# Designing a minibinder against an Hsp90 ATPase activator homologue

The target was the Activator of Hsp90 ATPase homologue 1/2-like C-terminal domain-containing protein from the Bacteroidota/Chlorobiota group.

Target sequence: MQTNTNFEIVSIRDVHASIEYVFKAWSDPFHLRNWWGPKGFTNSFHDFDFRPGGRWSFVMHGPEGGNYVNESIFLEITEPTLISFDHVSPPLFRIVARFEALTPSSTRILFTMIFNSAAEKEKLMGIVPEKNEENFDRLEAELAKMKM

Starting minibinder sequence: ELELDDEEELKAVGSIFFMFFFEYPPLLELYLSDDDDDDVDFDKEELYEPIKEMLEEMAKVSPSVRKKYEENKNNPDGLFEFHRKIMRIMSKRR

Here is the predicted structure of the unmutated complex.
């Protein structure tokens, strides 16, 4: 029985950057604000208290002009391998990002979204994996800039 | 009948569809309760403006959605049916 796979959507990407750069892309709001979200979205961060129990609040701005408020609380942070947080306003879900060094200059990212039911996971399978791939593309672009 | 066969158009519409779950969480509850063969009972008075707003934003990035929106923008039942078709498209994208 795989109860965690019933509630989880897992997306995996291998990137050409060290685990330290990948962790910095998530932990430094100057970098994170540039790549977080679907293609074409931008971000305005209000709070980014990067510690267990710290608040992360921001507004995501759509290319069409929409504004989308997001509130999260960081849960567990283990540098450079783990960042997890809860989205604490509806919709409620948890994100667990794990990083594995494959070589000194390449990293595997395991990005897990945990929902509140198997039914929720199943309905979101039509949307979420593609948005995660767009987000990984944006992360790769940010990592490339960081290495220059 | 609405067809989102342009990959970039479908991705942009999907992004807005997903982000509106954050703006109006009852839209997520409606999406979770939708079924291909069943009528979904929901508070149309409460959800009309959120649904209309979502479709208007999608119309800005999708000529296909724009066409259907303009055909139905003054017909609430037509907008609800159009939204239902979008939900079905999103749920079948695996």
């Amino acid at each position: 029985m795989q109860t965690n796979t019933n509630f989880e959507i897992v997306s995996i990407r291998d990137v050409h950057a060290s685990i330290e750069y990948v962790f910095k892309a998530w932990s430094d709001p100057f970098h994170l604000r540039n790549w977080w979200g679907p293609k074409g979205f931008t971000n305005s961060f209000h709070d980014f208290d990067f510690r267990p129990g710290g608040r992360w609040s921001f507004v995501m701005h759509g290319p069409e002009g929409g504004n989308y408020v997001n509130e999260s609380i960081f849960l567990e942070i283990t540098e450079p391998t783990l960042i997890s947080f809860d989205h604490v306003s509806p919709p409620l879900f948890r994100i667990v990002a794990r990083f594995e060094a494959l070589t000194p200059s390449s990293t595997r990212i395991l990005f897990t979204m945990i929902f509140n039911s198997a039914a929720e996971k199943e309905k979101l399978m039509g949307i979420v994996p593609e948005k995660n791939e767009e987000n990984f593309d944006r992360l790769e672009a940010e990592l490339a800039k960081m290495k220059m | 009948e609405l067809e989102l066969d342009d990959e970039e158009e479908l991705k942009a519409v999907g992004s807005i569809f997903f982000m509106f779950f954050f703006e109006y969480p009852p839209l997520l509850e409606l999406y979770l309760s939708d079924d291909d063969d069943d009528d979904v009972d929901f508070d149309k008075e409460e959800l009309y403006e959120p649904i209309k707003e979502m479709l208007e934003e999608m119309a800005k990035v999708s000529p296909s959605v724009r066409k259907k929106y303009e055909e139905n923008k003054n017909n609430p039942d037509g907008l609800f049916e159009f939204h239902r078709k979008i939900m079905r498209i999103m749920s079948k994208r695996r």

All structures and binding effects described here were predicted by computer, not measured in a laboratory.

## The binder's second helix and the target around Lys123

The first design changed binder leucine 28 to tyrosine, and predicted affinity rose sharply. In the binder's second helix, leucine had rested against target Pro91. Tyrosine kept that contact, reached target Glu120 and Leu124, and hydrogen-bonded to Glu120. Binder Phe18 also gained contact with target Leu124. A ring tipped with a hydroxyl probably suited this site, where nonpolar surface lay beside a carboxylate. This design became the template, the best so far and the basis for further substitutions.

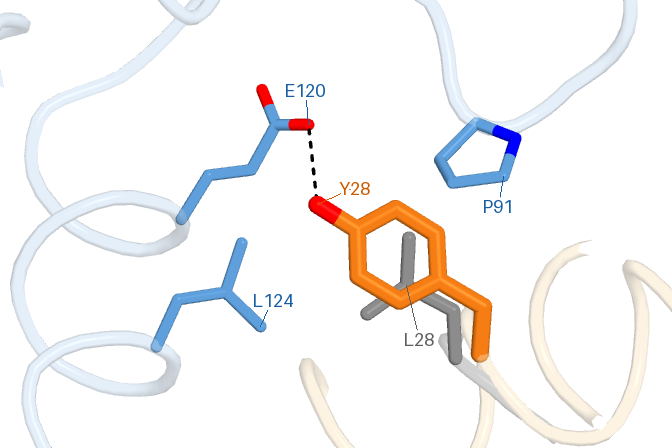
Leucine 28 to tyrosine, with the old side chain in gray, the new one in orange, and target Pro91, Glu120 and Leu124 in blue. Only one of the repeated predictions is pictured each time, with dashes for its possible hydrogen bonds; a bond that most other predictions lack is treated as absent in the text.

Changing binder tyrosine 31 to glutamine made the modelled interaction much weaker. Tyr31 had lain against target Lys123 and Ile127 and was tied to Lys123 by hydrogen bonds involving the backbone. Glutamine only grazed Lys123, and farther away binder Glu8 lost its salt bridge to target Lys39. Although glutamine can form hydrogen bonds, it apparently could not replace the ring's broad packing surface. The template kept Tyr31.

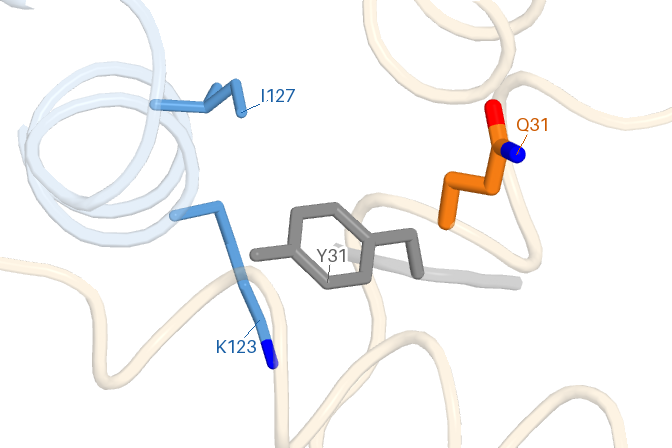
Tyrosine 31 to glutamine, beside target Lys123 and Ile127.

## The target surface around Glu64 and Phe41

With binder glutamate 57 changed to asparagine, the design was more likely to bind, by the model. Glu57, in the third helix, had held its negative charge close to Glu64 in a target loop. Asparagine still touched Glu64 but carried no charge, so relief of repulsion was the likely benefit. The design improved without any new contact and became the template, carrying Tyr28 and Asn57.

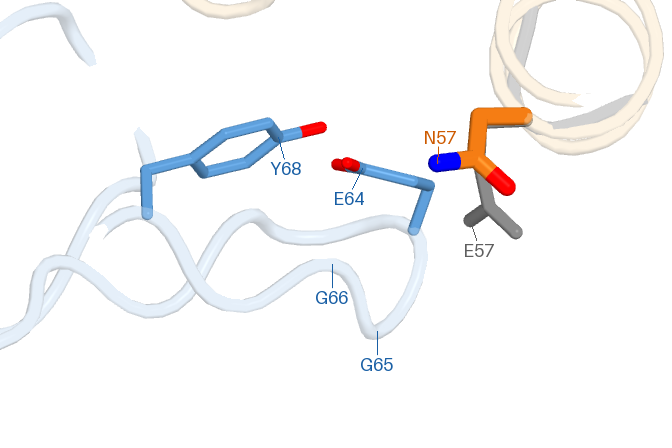
Glutamate 57 to asparagine, with target Glu64, Gly65, Gly66 and Tyr68.

The substitution of binder methionine 19 to proline brought a large fall in predicted affinity. From the first helix, methionine had reached target Phe41, Met60 and Tyr68, whereas proline fell short of Met60. Binder Ser15 also lost its packing with target Pro38 and Phe41, and binder Glu8 its salt bridge. Proline lacks the backbone amide hydrogen that a helix needs, so these wider losses may have reflected a distorted helix. Met19 stayed.

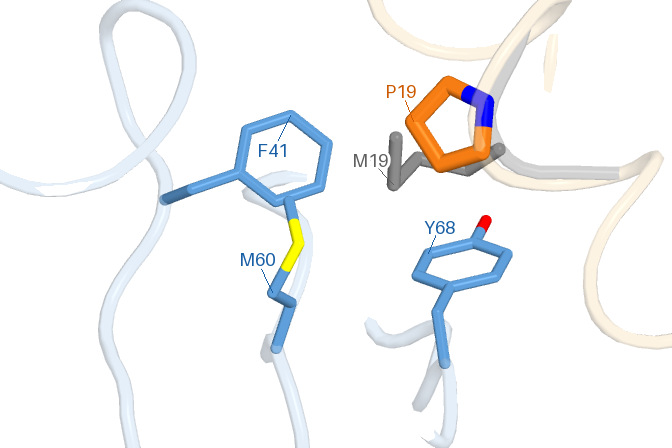
Methionine 19 to proline, facing target Phe41, Met60 and Tyr68.

The next design changed binder serine 15 to alanine and valine 61 to isoleucine, and the modelled interaction weakened. Alanine still met target Pro38 and Phe41 but lacked the hydroxyl for serine's hydrogen bond to target Lys131. Isoleucine touched target Glu64, as valine had. The missing hydrogen bond was a plausible cause, although the pairing left the effects unseparated. Neither substitution was kept.

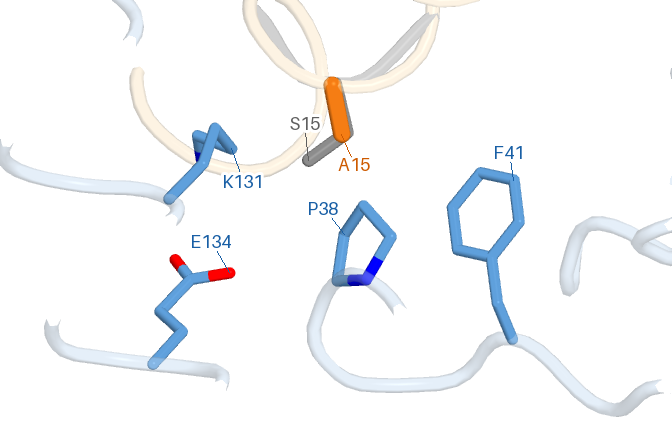
Serine 15 to alanine, among target Pro38, Phe41, Lys131 and Glu134.

## The binder's fifth and first helices

When binder serine 91 was changed to leucine, predicted affinity fell steeply. This fifth-helix serine had only brushed target Lys123, and leucine made similarly faint contact with target Lys123, Gly126 and Ile127. Contacts along the first helix were rearranged, however: binder Phe18 lost target Leu124, while binder Phe22 gained it and lost target His87. Extra bulk at the edge may have altered how the binder sat, though the local contacts did not explain so large a loss. Ser91 was retained.

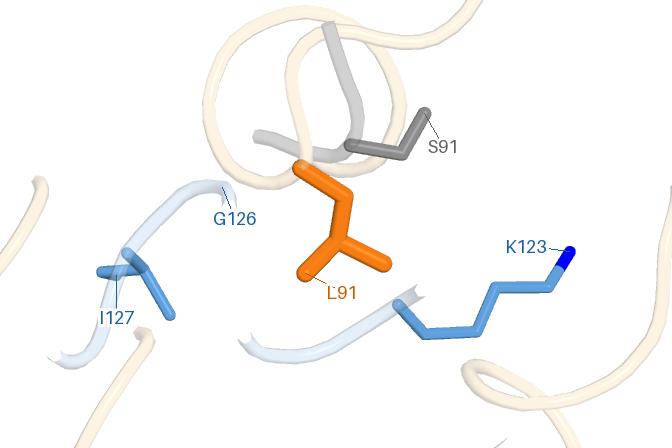
Serine 91 to leucine, near target Lys123, Gly126 and Ile127.

Shortening binder isoleucine 16 to valine left the modelled interaction about as strong as before. Both side chains leaned on target Glu64 from the first helix, suggesting that isoleucine's extra carbon added little. Elsewhere, binder Glu23 gained contact with target Tyr68, and binder Arg94 lost a salt bridge to target Glu122. The template was unchanged.

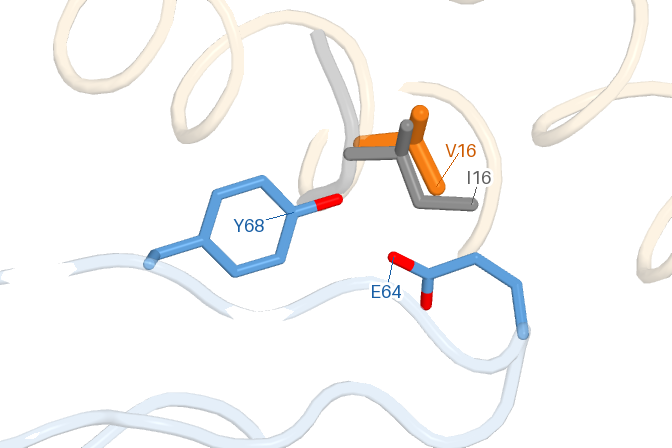
Isoleucine 16 to valine, with target Glu64 and Tyr68.

A design combining binder methionine 19 to alanine with valine 61 to glutamate was less likely to bind, by the model. Alanine kept target Phe41 and Tyr68 but could not reach Met60. Glutamate lay against target Pro63 and Glu64, returning a negative charge to that acidic neighborhood. Since alanine suits helices, lost packing or charge repulsion seemed likelier than backbone damage, but neither was isolated. The pair was dropped.

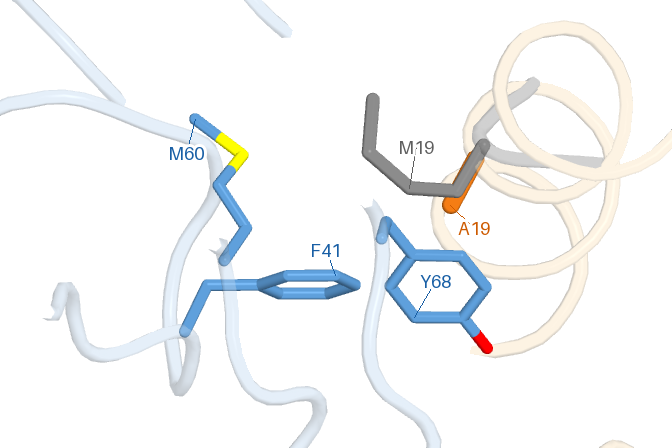
Methionine 19 to alanine, opposite target Phe41, Met60 and Tyr68.

Changing binder isoleucine 16 to tyrosine lowered predicted affinity. Where isoleucine had touched only target Glu64, tyrosine also reached target Phe41 and Tyr68 and hydrogen-bonded to Glu64. Yet binder Phe18 lost target Ile127, and binder Phe21 lost target Leu124. Accommodating the large ring may have cost more in hydrophobic packing elsewhere than it earned locally. Ile16 remained in the template.

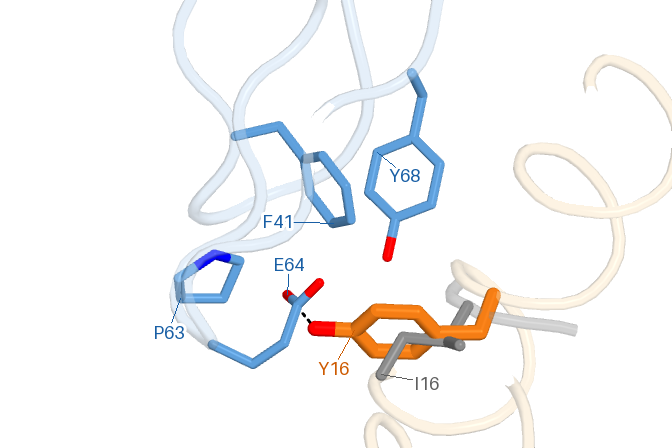
Isoleucine 16 to tyrosine, among target Phe41, Pro63, Glu64 and Tyr68.

## The target's charged residues

After binder serine 15 was changed to valine, the modelled interaction got weaker. Valine preserved the packing with target Pro38 and Phe41 but could not hydrogen-bond to target Lys131. The bond from the backbone of binder Lys11 to that same lysine disappeared too. Together with the earlier alanine design, this suggested that the serine hydroxyl mattered. The template kept Ser15.

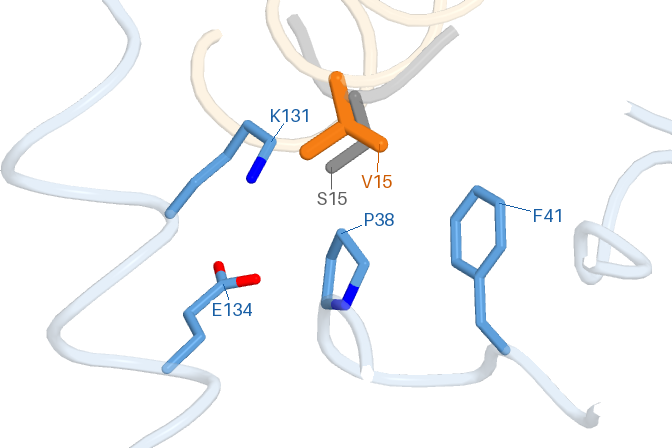
Serine 15 to valine, with target Pro38, Phe41, Lys131 and Glu134.

Binder glutamate 8 to glutamine and arginine 94 to leucine were tried together, and predicted affinity fell. In the first helix, glutamine replaced the salt bridge to target Lys39 with a hydrogen bond. At the binder's C-terminus, arginine had packed against target Glu122 and Met125, holding Glu122 through a salt bridge and a hydrogen bond to its backbone. Leucine merely skimmed target Met125 and Gly126. Lost charge pairing probably hurt, though either site could have been responsible. Both original residues stayed.

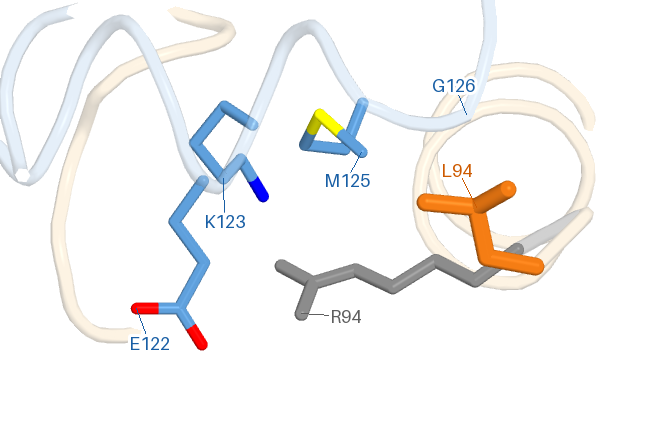
Arginine 94 to leucine, beside target Glu122, Lys123, Met125 and Gly126.

The substitution of binder asparagine 57 to phenylalanine made little difference to predicted affinity. The ring kept the contact with target Glu64 and extended to target Gly66. That such different neutral residues fared alike supported the inference that the earlier gain here came from removing glutamate's charge. Asn57 remained.

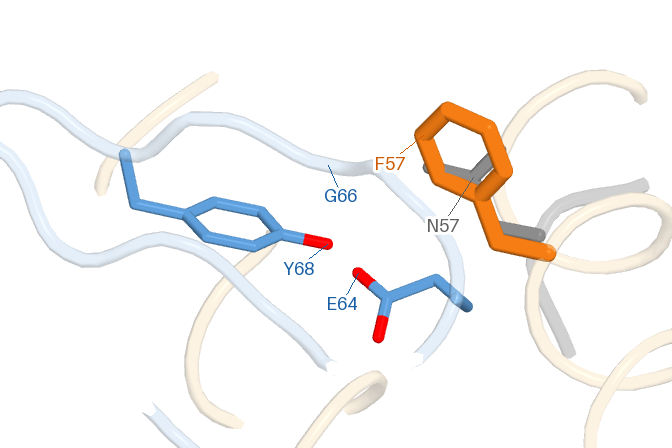
Asparagine 57 to phenylalanine, near target Glu64, Gly66 and Tyr68.

Another design changed binder glycine 14 to serine and phenylalanine 20 to histidine, and the modelled interaction grew stronger. Glycine had scarcely met target Ile127, whereas serine hydrogen-bonded to Glu130 and Lys131 on a target helix. Farther along the binder's first helix, histidine rested on target Tyr68 as phenylalanine had. Binder Phe21 and Tyr31 lost contact with target Leu124 and Ile127, respectively. The new hydrogen bonds offered a plausible reason for the gain, but neither substitution was tested alone. Both joined Tyr28 and Asn57 in the template.

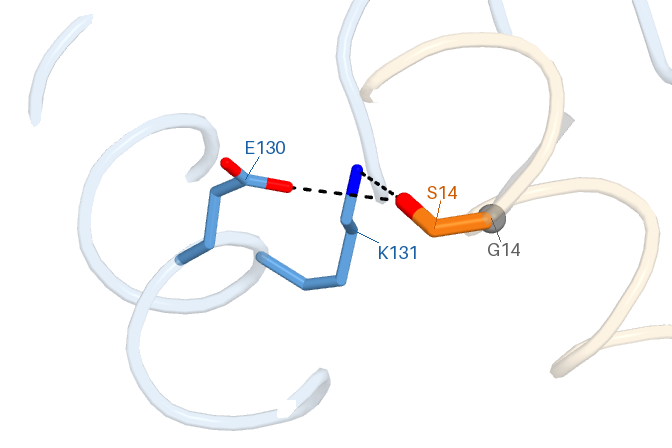
Glycine 14 to serine, facing target Glu130 and Lys131.

## The middle of the binder's first helix

On this template, pairing binder isoleucine 16 to valine with methionine 19 to proline made the design far less likely to bind, by the model. Valine maintained contact with target Glu64, while proline again lost target Met60. Along the same helix, binder Glu8 lost its salt bridge, Ser14 its hydrogen bond to target Glu130, and Ser15 its contact with target Phe41. The earlier single substitutions pointed to proline as the cause. The design was set aside.

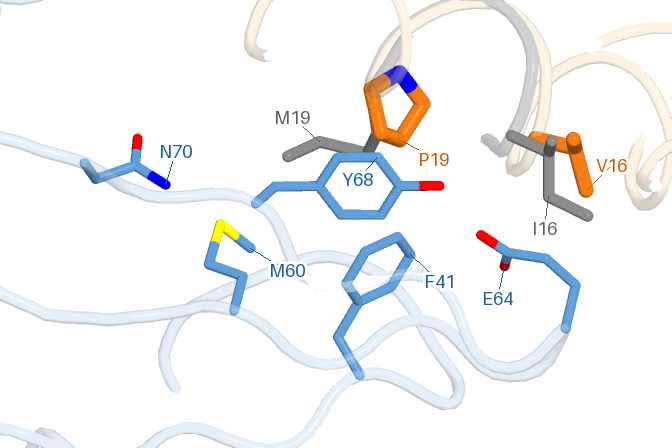
Methionine 19 to proline and isoleucine 16 to valine, with target Phe41, Met60, Glu64, Tyr68 and Asn70.

Binder isoleucine 16 to valine was then made alone, and predicted affinity held roughly steady. As before, either residue touched target Glu64. This tolerance on the same template strengthened the case against proline in the preceding pair. With no clear gain from valine, Ile16 was kept.

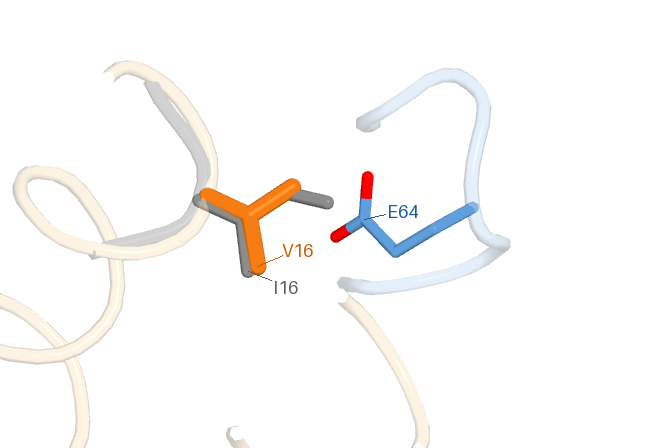
Isoleucine 16 to valine, beside target Glu64.

## The periphery and the center of the interface

Changing binder methionine 87 to lysine weakened the modelled interaction. Neither residue made lasting contact with the target from this fifth-helix position, and binder Tyr31 even regained target Ile127, so the contacts did not explain the result. A charge in place of a nonpolar side chain might have disturbed the binder's own packing. Met87 was retained.

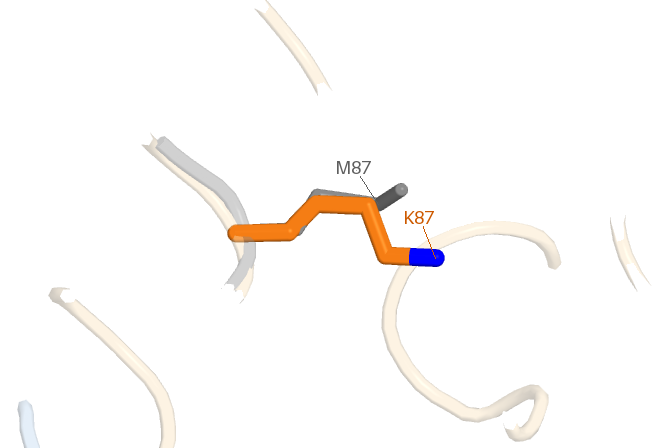
Methionine 87 to lysine, with no target residue near enough to be drawn.

With binder aspartate 43 changed to serine and serine 91 to leucine, predicted affinity dropped greatly. Position 43, in a binder loop, had no persistent target contact in either form. Binder Ser91 had rested on target Lys123, but leucine met target Gly126 and Ile127 instead, and the whole binder shifted. Binder Lys11 lost its contacts with target Glu130 and Lys131, and binder Ser14 its hydrogen bond to Glu130. Leucine was the likelier culprit, having been costly alone on an earlier template. Neither substitution was carried forward.

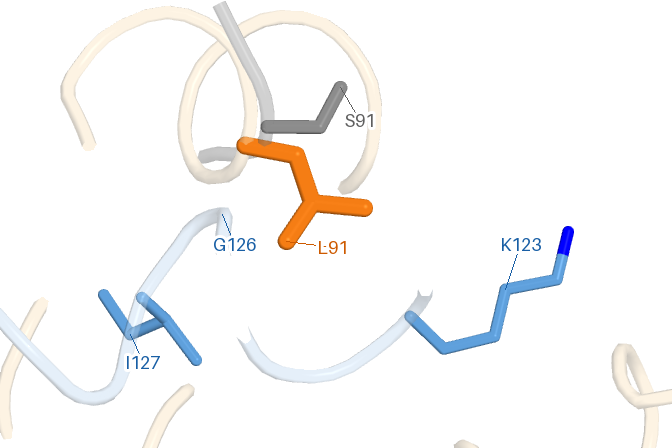
Serine 91 to leucine near target Lys123, Gly126 and Ile127, with the old binder superimposed on the new pose.

Combining binder methionine 19 to proline with serine 64 to lysine left the modelled interaction far weaker. In the template, Met19 had engaged target Phe41, Met60 and Tyr68, while Ser64, in the binder's fourth helix, had no stable target contact. The new design could not be placed reliably on the target, so its contacts could not be interpreted. The outcome matched the other proline designs, although a contribution from lysine could not be excluded. The template stood.

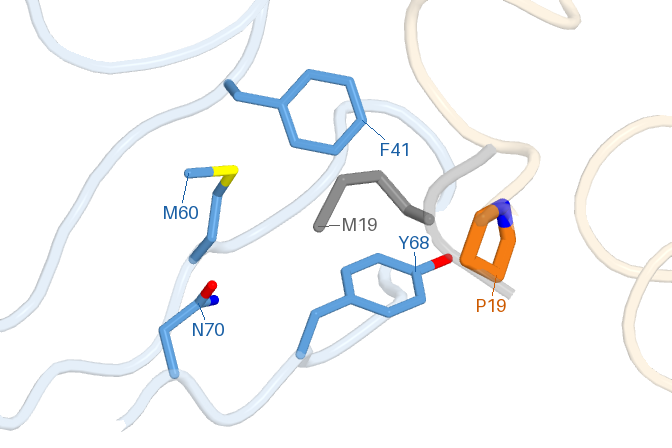
Methionine 19 to proline, with the variant superimposed on the earlier design's pose beside target Phe41, Met60, Tyr68 and Asn70.

## The interface as a whole

The best design carried glycine 14 to serine, phenylalanine 20 to histidine, leucine 28 to tyrosine and glutamate 57 to asparagine. Its predicted affinity was far above that of the starting design, and its interface was modelled with confidence.

Final minibinder sequence: ELELDDEEELKAVSSIFFMHFFEYPPLYELYLSDDDDDDVDFDKEELYEPIKEMLENMAKVSPSVRKKYEENKNNPDGLFEFHRKIMRIMSKRR

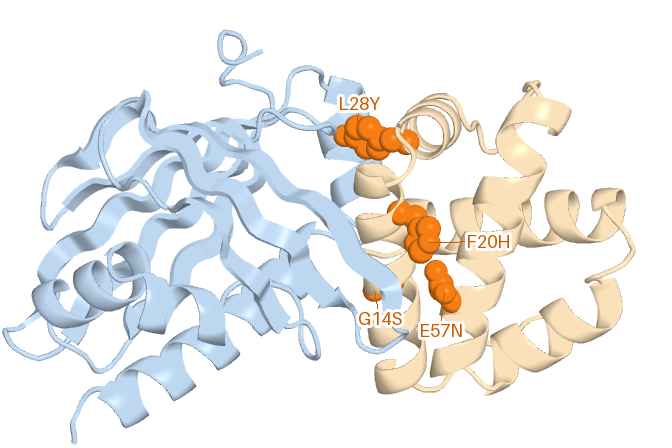
The final complex, with the target in pale blue, the binder in pale orange, and side chains that differ from the start as orange spheres.

The predictions favored an intact first helix with a hydrophobic face. Binder position 19 was best served by methionine, long enough to reach target Met60 as well as Phe41 and Tyr68. Binder Phe17 and Phe18 covered the region around target Ile127, and binder Phe22 met target Asn70, His87, Pro91 and Phe93, although these binder rings were never substituted. In the second helix, tyrosine was preferred at binder position 28, where it both packed and hydrogen-bonded to target Glu120, and at position 31, against target Lys123.

Around that core, the predictions favored matched polar groups: a small hydroxyl side chain at binder position 15 for target Lys131, and probably another at position 14, whose benefit was seen only alongside binder His20. Binder Glu8 and Arg94, tested as a pair, were best left charged opposite target Lys39 and Glu122. Facing target Glu64, binder position 57 did best with a neutral residue, and position 16 with a modest branched one, either isoleucine or valine.

The predictions argued against proline at binder position 19, tyrosine at 16, lysine at 87, leucine in place of the small serine at 91, and negative charge beside target Glu64. They favored keeping the binder's first helix well seated over adding contacts that disturbed it.